# Designing a minibinder against a Cytophagales DNA-binding response regulator

The target is a DNA-binding response regulator from Cytophagales.

Target sequence: MITFFIIEDHTIVRQGLKQLLAKYSEMKVLEEFGTPEKVLEALAVQQPDIVLCDINLPGMDGLSLTEKIKQKFPDQKVIILTMHQKEFYVLKAFDAGADGYFHKDTEENELIMGIKKVYNGQKYFCQSVSQILINRLLDTKNSAGKNLLPTLTFREKEVLEQVVAGLGNREIGDKLCISTRTVENHRANILRKFGLKNTVELVKFAIENSLV

Starting binder sequence: NNRKRLYITEEDADSLEKMVERYLNRKEPPSEEKIVELKRKLARFLEQVSPDDPELHDKLMEIVFKLMELLKRMAQ

This is the structural model for those sequences.
């Protein structure tokens, strides 16, 4: 019997995951969460075999939650299930201590096989993102490196995505419902974090490093 | 096409995994030269796994994770 917590803010997705797991008699969902705030308290009362966690959660993102879970419960297995496949998210999930990583479009048979591998103490990142991990391991100029890329906040990541899409500060502010001044501050912070001088360098850097 | 004889086997992957596991189970880190050797073997194996053998690819990914864990320990 493999037991789960599910942490996902979209009710339809959360119920779909529950129904998918219910097809397997060896699998049981113990508890569901729409927000991250109660998860650590619940883990103190009852630890499942696996926590299934989305990255996009209200308040605290699922990568930060994964770090906190691993800090308090080092043996707790955590699988990220998300729509994100870009290098930034995959590498941050690995660094946060995630035991598994799946794209939400991953085929059911691969998801179930990967769940069983994680239950048995292995790590499993789905095949669609495997090359990202291989490249990090085998990159000779960064082979001994750790934190090669600075940590962007969630808001900074959203701004970066729109900058690469070619939007100006006003367009980004309108789309993200923030002032142009706030957009300018995020862009300046992103540039400083990467050690870049201007938008042209930022766009080139982001594309070359698969940040978006 | 005669590319089939260039593919690695499960025994090749098992041998590499045992080498990496030996270092994971020891307190003394491997030399930098040994790390380069392990990476070169793993890179060659990843290029030589049959596209029709996803199970062997998954096994190589297990070795990727173990070597990444070893490197993380050495950096601490």
């Amino acid at each position: 019997m493999i037991t789960f917590f599910i942490i996902e803010d979209h009710t339809i997705v959360r119920q779909g995951l529950k129904q998918l797991l219910a097809k397997y008699s060896e699998m049981k969902v113990l508890e569901e969460f729409g927000t991250p705030e109660k998860v650590l308290e619940a883990l103190a009362v009852q630890q499942p075999d696996i926590v299934l966690c989305d990255i996009n959660l209200p308040g605290m993102d699922g990568l930060s939650l994964t770090e906190k879970i691993k800090q308090k419960f080092p043996d707790q297995k955590v699988i990220i299930l998300t729509m994100h496949q870009k290098e930034f998210y995959v590498l941050k999930a690995f660094d946060a201590g995630a035991d598994g990583y799946f794209h939400k479009d991953t085929e059911e048979n691969e998801l179930i096989m990967g769940i069983k591998k994680v239950y048995n103490g292995q790590k499993y990142f789905c095949q669609s993102v495997s090359q990202i991990l291989i490249n990090r391991l085998l990159d000779t100029k960064n082979s001994a490196g750790k934190n090669l890329l600075p940590t962007l906040t969630f808001r900074e990541k959203e701004v970066l995505e729109q900058v690469v899409a070619g939007l100006g500060n006003r367009e980004i502010g309108d789309k993200l419902c923030i002032s142009t001044r706030t957009v300018e501050n995020h862009r300046a912070n992103i540039l400083r974090k990467f050690g870049l001088k201007n938008t042209v360098e930022l766009v080139k850097f982001a594309i070359e490093n698969s940040l978006v | 096409n005669n590319r089939k004889r260039l593919y690695i086997t499960e025994e090749d992957a098992d041998s590499l995994e045992k080498m990496v596991e030996r270092y994971l189970n020891r307190k003394e880190p491997p030399s930098e030269e040994k790390i380069v050797e392990l990476k070169r073997k793993l890179a060659r194996f990843l290029e030589q796994v049959s596209p029709d053998d996803p199970e062997l690819h998954d096994k190589l990914m297990e070795i990727v994770f173990k070597l990444m864990e070893l490197l993380k320990r050495m950096a601490q």

Every structure and binding outcome here comes from computation rather than experiment.

## Round 1: A75->Q

For A75->Q, the predicted binding outlook is likely neutral. The binder's A75, at the end of helix 3, makes no lasting contact with the target, and neither does the longer, polar glutamine. The starting design remains the current lead.

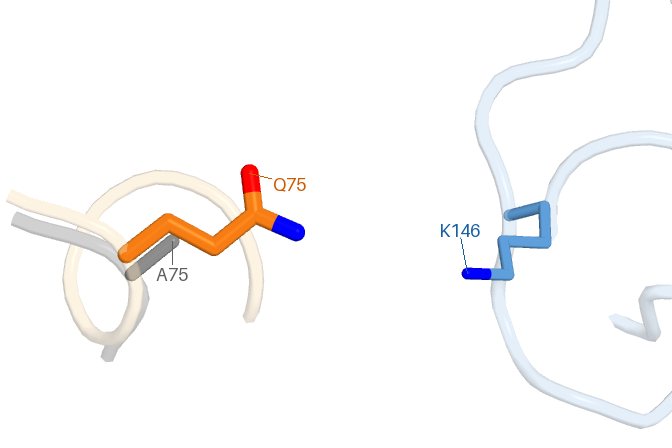
The A75->Q edit near target K146, with the old side chain in gray, the new one in orange and target residues in blue. Throughout, dashed lines are the polar contacts of just the one model drawn; the text follows the consensus of the predictions, so the two can differ.

## Round 2: M61->L

The predicted outcome of M61->L is a loss of binding. In binder helix 3, M61 lies against target S130, L133 and I134. Leucine keeps S130 and I134 but loses L133, while binder V64 picks up I134. Both side chains are hydrophobic, so the unbranched, flexible methionine probably fits this surface better. The edit is dropped.

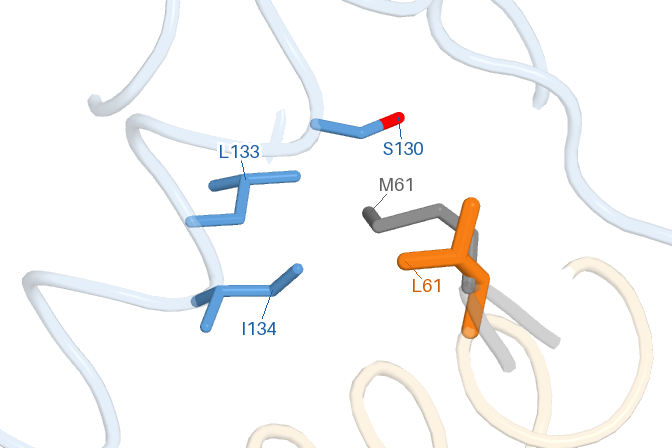
M61->L with target S130, L133 and I134.

## Round 3: K39->L

The K39->L variant is predicted to bind far less strongly than the current lead. From binder helix 2, K39 hydrogen-bonds to the backbone of target L137 and rests against L138. With leucine, no reliable binding arrangement emerges. Lysine's long chain and charged tip may suit the exposed backbone near the end of this target helix, to which leucine can offer no side-chain hydrogen bond. K39 stays.

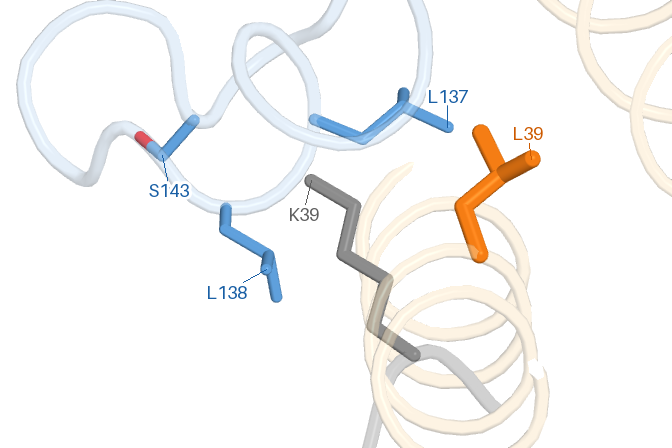
K39->L with target L137, L138 and S143.

## Round 4: A75->D

The computed binding outlook for A75->D is likely neutral. Aspartate, like alanine, finds no stable partner on the target. With both an amide and an acid tolerated, this binder position appears to lie outside the interface. The current lead is unchanged.

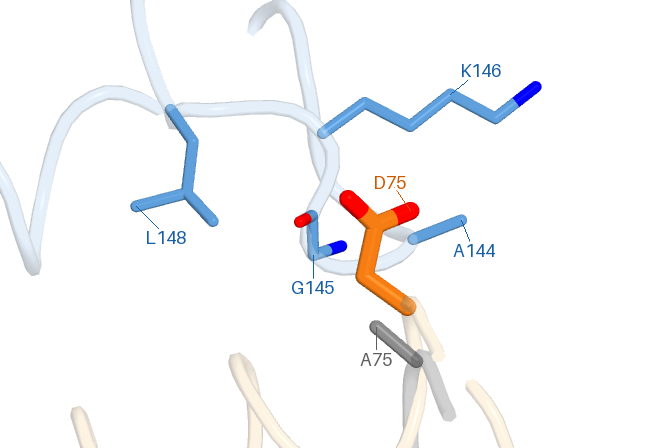
A75->D with target A144, G145, K146 and L148.

## Round 5: K39->W and D58->K

The expected outcome of K39->W with D58->K is a large loss of binding. The complex can no longer be modelled with confidence. Tryptophan replaces the lysine that bonds to the backbone of target L137, while in binder helix 3 a positive charge replaces the salt-bridge partner of target K117. Bulk and charge repulsion are both plausible causes, and neither edit is kept.

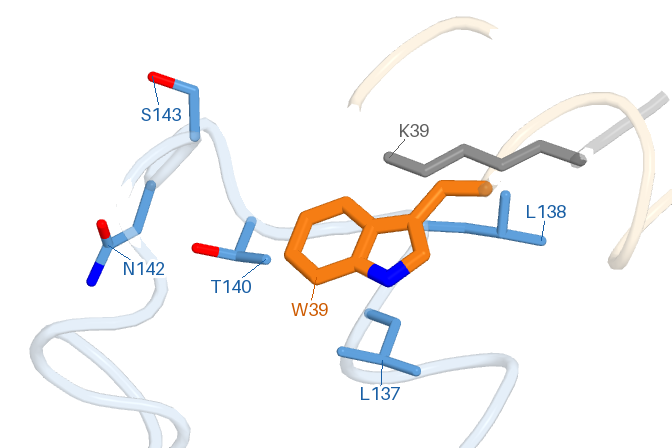
K39->W with target L137, L138, T140, N142 and S143.

## Round 6: K72->R

With K72->R, the binder is predicted to hold the target about as strongly as the current lead does. K72, late in binder helix 3, only grazes target D95. Arginine preserves the positive charge but forms no persistent contact, so the nearby acid goes unused. Lysine is retained.

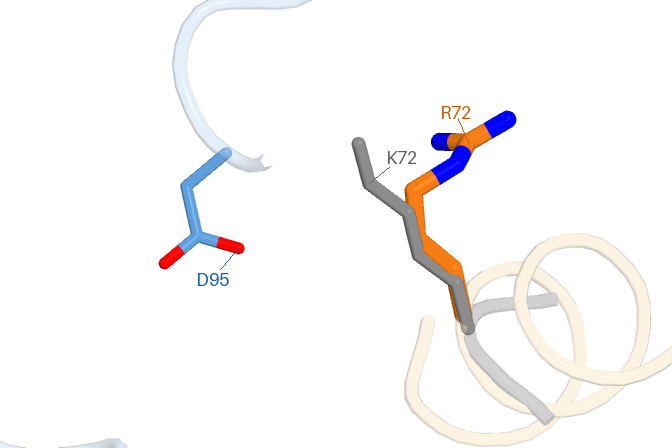
K72->R with target D95.

## Round 7: E62->M and V64->I

For E62->M with V64->I, both in binder helix 3, the modelled binding outlook is likely negative. Methionine still lies against target Q122 but gives up glutamate's hydrogen bond to it and the salt bridge with target K117. Isoleucine adds target I134 to valine's contact with L137. Meanwhile, binder K39 loses its backbone bond to L137, and binder M61 leaves L133. Lost polar bonding or crowding by isoleucine could be responsible. The pair is discarded.

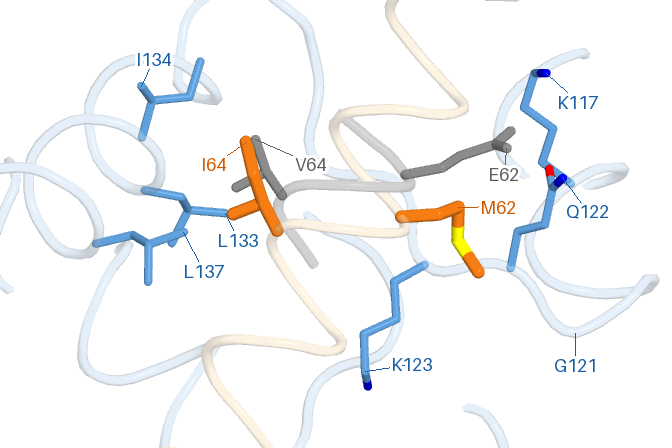
E62->M and V64->I with target K117, Q122, K123, L133, I134 and L137.

## Round 8: E62->Q

The predicted outcome of E62->Q is a gain in binding. Glutamine gives up the salt bridge with target K117 and the hydrogen bond to Q122, but stays against Q122 and bonds to the backbone of target K123. Binder V64 also gains contact with target L133.

Unlike a charged carboxylate, an amide can donate a hydrogen bond and is less costly to remove from water, which may suit this target loop. The result also suggests that losing the salt bridge does not by itself explain round 7. This variant becomes the current lead.

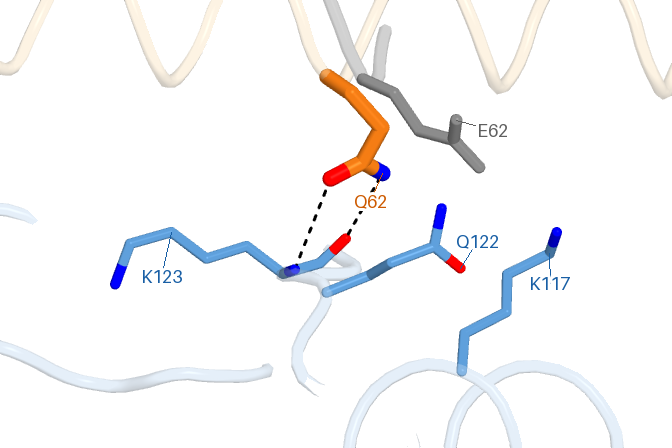
E62->Q with target K117, Q122 and K123.

## Round 9: K27->E and L71->E

The variant carrying K27->E and L71->E is expected to bind about as strongly as the current lead. Position 27, in a binder loop, has no regular target contact with either charge. Position 71, in helix 3, brushes target L137 as either leucine or glutamate. Both seem peripheral, and neither edit is adopted.

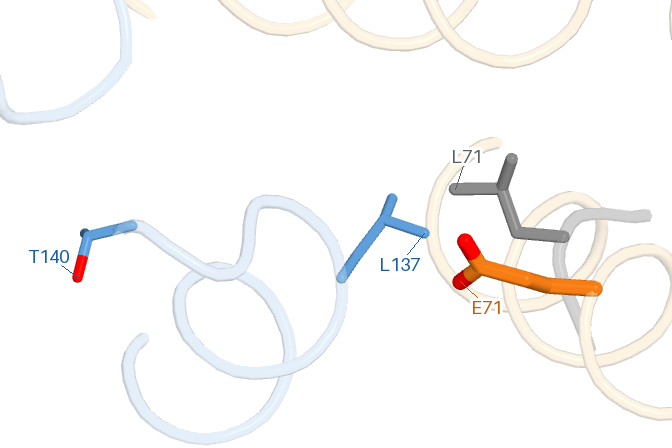
L71->E with target L137 and T140.

## Round 10: L67->F and K72->Y

The predicted binding outlook for L67->F with K72->Y is strongly negative. In binder helix 3, phenylalanine keeps leucine's contact with target L137. K72, which in the current lead bonds to the backbone of target D95, gives way to a tyrosine that also bonds to D95. Binder V64 loses target L133. The rings may disturb the fit of the helix, but these modest contact changes do not explain so large a loss. Both edits are set aside.

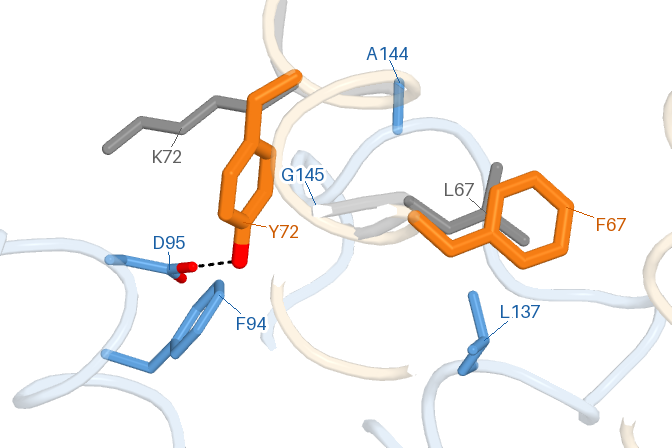
L67->F and K72->Y with target F94, D95 and L137.

## Round 11: L42->Q and M68->N

The computed outcome of L42->Q with M68->N is a large loss of binding. In binder helix 2, glutamine loses the faint contact L42 has with target L137. In helix 3, M68 spans target F94, L133, R136 and L137, whereas asparagine reaches only F94. Binder K39 and K72 lose their bonds to the target backbone, although binder D58 gains target Y124.

A short, polar side chain probably leaves this largely hydrophobic patch poorly covered, though L42->Q may also unsettle the binder's own packing. The current lead stands.

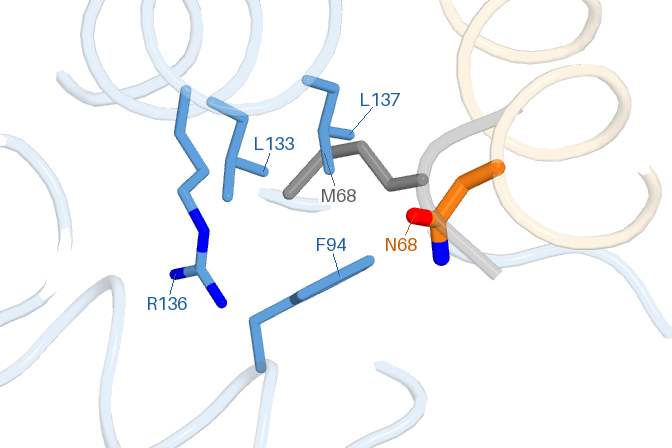
M68->N with target F94, L133, R136 and L137.

## Round 12: F65->I and M68->E

Combining F65->I and M68->E gives a variant predicted to bind far more weakly than the current lead. The ring of F65, in binder helix 3, touches target F94, K123, F125 and L133, but isoleucine keeps only F94 and K123. Glutamate at 68 retains target F94 and L137 and forms a salt bridge with R136, yet also loses L133. The new charge pair seems unable to offset the reduced hydrophobic coverage. Neither edit is carried forward.

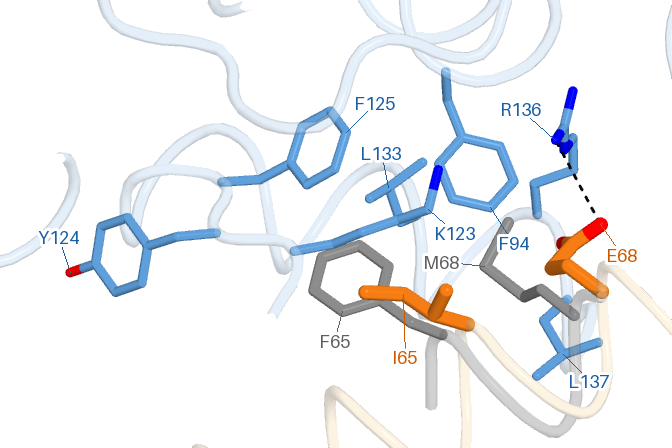
F65->I and M68->E with target F94, K123, F125, L133, R136 and L137.

## Round 13: E55->D and L71->W

For E55->D with L71->W, the expected binding outlook is strongly negative. In binder helix 3, E55 only skims target K117 and L71 only skims target L137. Neither the shorter aspartate nor the bulkier tryptophan holds a contact. Such marginal losses do not account for the size of the drop, and the pair is rejected.

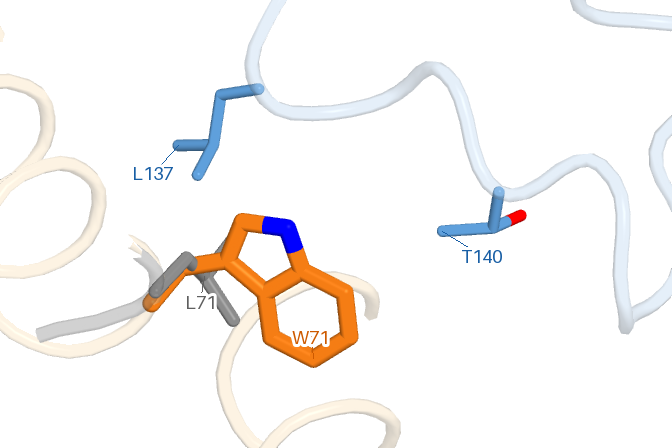
L71->W with target L137 and T140.

## Round 14: M61->I and F65->E

The predicted outcome of M61->I with F65->E is a large loss of binding, with no dependable model of the complex. Binder M61 and F65, a helical turn apart, together cover target F94, K123, F125, S130, L133 and I134. Placing a charge against this mostly nonpolar surface is probably costly, and branched isoleucine may fit poorly as well. Their effects cannot be separated, and both original residues stay.

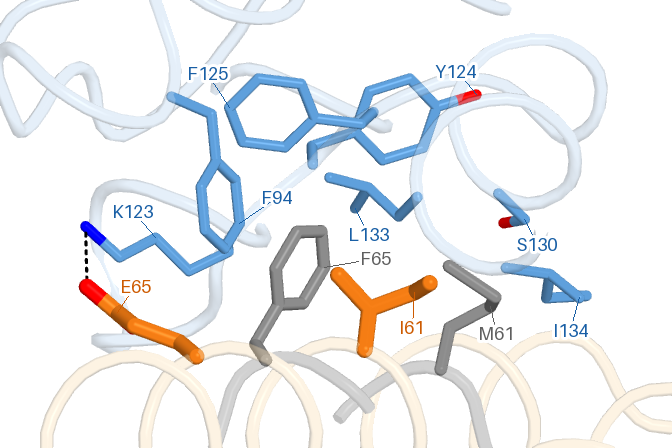
M61->I and F65->E with target F94, K123, F125, S130, L133 and I134.

## Round 15: K39->Y and L71->V

The variant with K39->Y and L71->V is predicted to bind much less strongly than the current lead. Binder K39 at this stage rests on target L137 and bonds to its backbone, while binder L71 scarcely reaches it. After the edits, the binder has no convincing placement. The similar result with K39->L alone points toward the lost lysine, although valine may contribute. The edits are not kept.

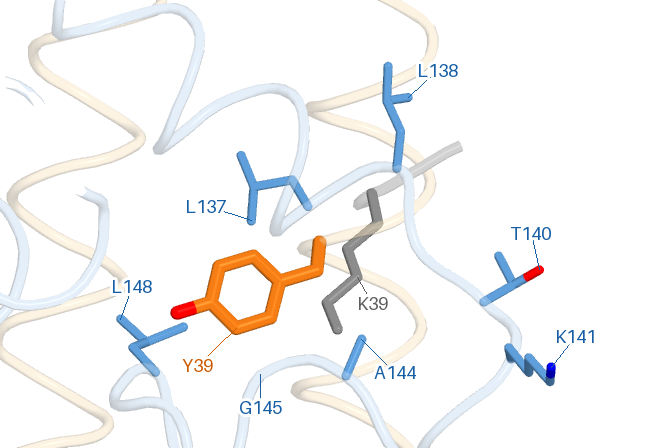
K39->Y with target L137, L138, T140 and K141.

## Round 16: M19->L and A43->R

The modelled binding outlook for M19->L with A43->R is likely positive. Position 19, in binder helix 1, stays clear of the target. In helix 2, arginine preserves alanine's contact with target L138 and adds a hydrogen bond to its backbone, while binder K39 shifts its packing from L137 to L138. A second long, basic side chain plausibly suits the carbonyls at the end of the target helix, though an indirect effect of M19->L cannot be excluded. Both edits enter the current lead.

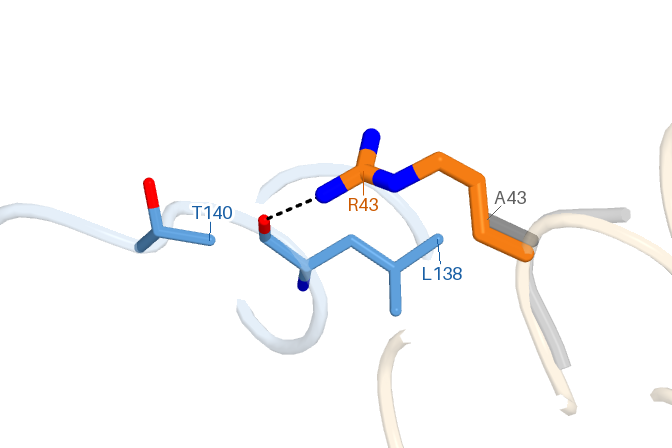
A43->R with target L138 and T140.

## Round 17: D58->N and M68->L

The predicted outcome of D58->N with M68->L is a gain in binding. Asparagine exchanges the salt bridge with target K117 for packing against K117 and Y124 and a hydrogen bond to Q122. Leucine keeps methionine's partners, target F94, L133, R136 and L137, and may cover them with less flexibility to lose. Binder V64 gains target I134, while binder M61 releases L133, so that particular contact appears dispensable here. Both edits are carried forward.

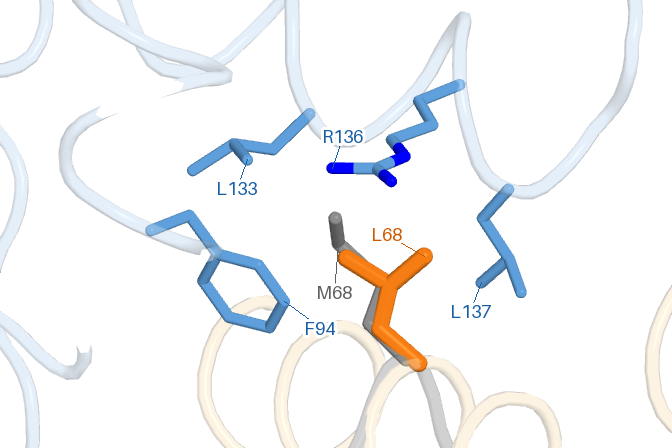
M68->L with target F94, L133, R136 and L137.

## Round 18: N58->D

The N58->D variant is expected to bind about as strongly as the current lead. Aspartate restores the salt bridge with target K117 and still lies against K117 and Y124, but loses the hydrogen bond to Q122. The two arrangements appear equivalent. Because this reversal leaves M68->L in place, it suggests that leucine supplies most of the previous round's gain. N58 is retained.

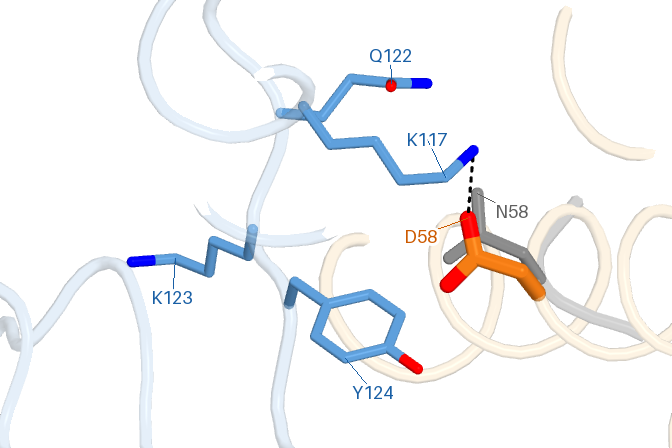
N58->D with target K117, Q122, K123 and Y124.

## The final design

The best design is that of round 17, carrying M19->L, A43->R, D58->N, E62->Q and M68->L. It is predicted to bind far better than the starting design, and its interface is modelled with confidence.

Final binder sequence: NNRKRLYITEEDADSLEKLVERYLNRKEPPSEEKIVELKRKLRRFLEQVSPDDPELHNKLMQIVFKLLELLKRMAQ

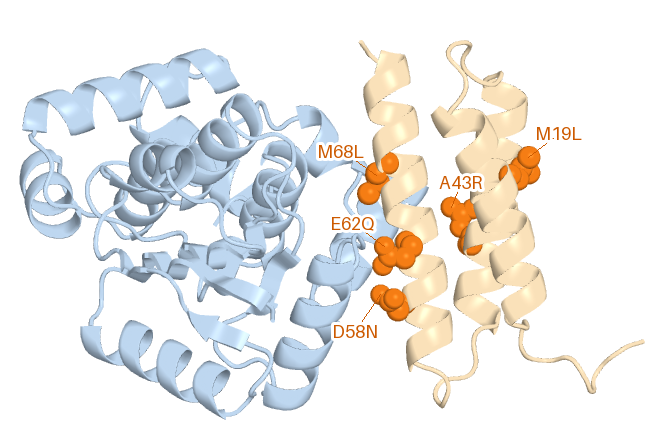
The final complex, with the target in pale blue, the binder in pale orange and the side chains that differ from the start as orange spheres.

## What this target wants from a binder

The predictions favor a hydrophobic face on binder helix 3 that covers target F94, F125, L133, I134 and L137. This face has flexible methionine at 61, aromatic phenylalanine at 65 and leucine at 68, supported by V64, L67 and, from helix 2, L46.

Polar groups flank it. On one side, the predictions favor long, basic binder residues, K39 and R43, bonding to the backbone of target L137 and L138. On the other, they favor a neutral amide, binder Q62, bonding to the backbone of target K123. Nearby, binder position 58 accepts asparagine or aspartate, and binder E55 pairs with target K117 in the final model. Binder positions 27 and 75 appear tolerant.

The predictions argue against replacing K39 or putting leucine at 61. Less certainly, since the evidence comes from paired edits, they disfavor polar or charged residues at 65 and 68, a smaller side chain at 65, and new aromatic bulk at 67, 71 and 72. A salt bridge alone is no assurance of better predicted binding: hydrophobic fit and hydrogen bonds to the target backbone appear to matter more.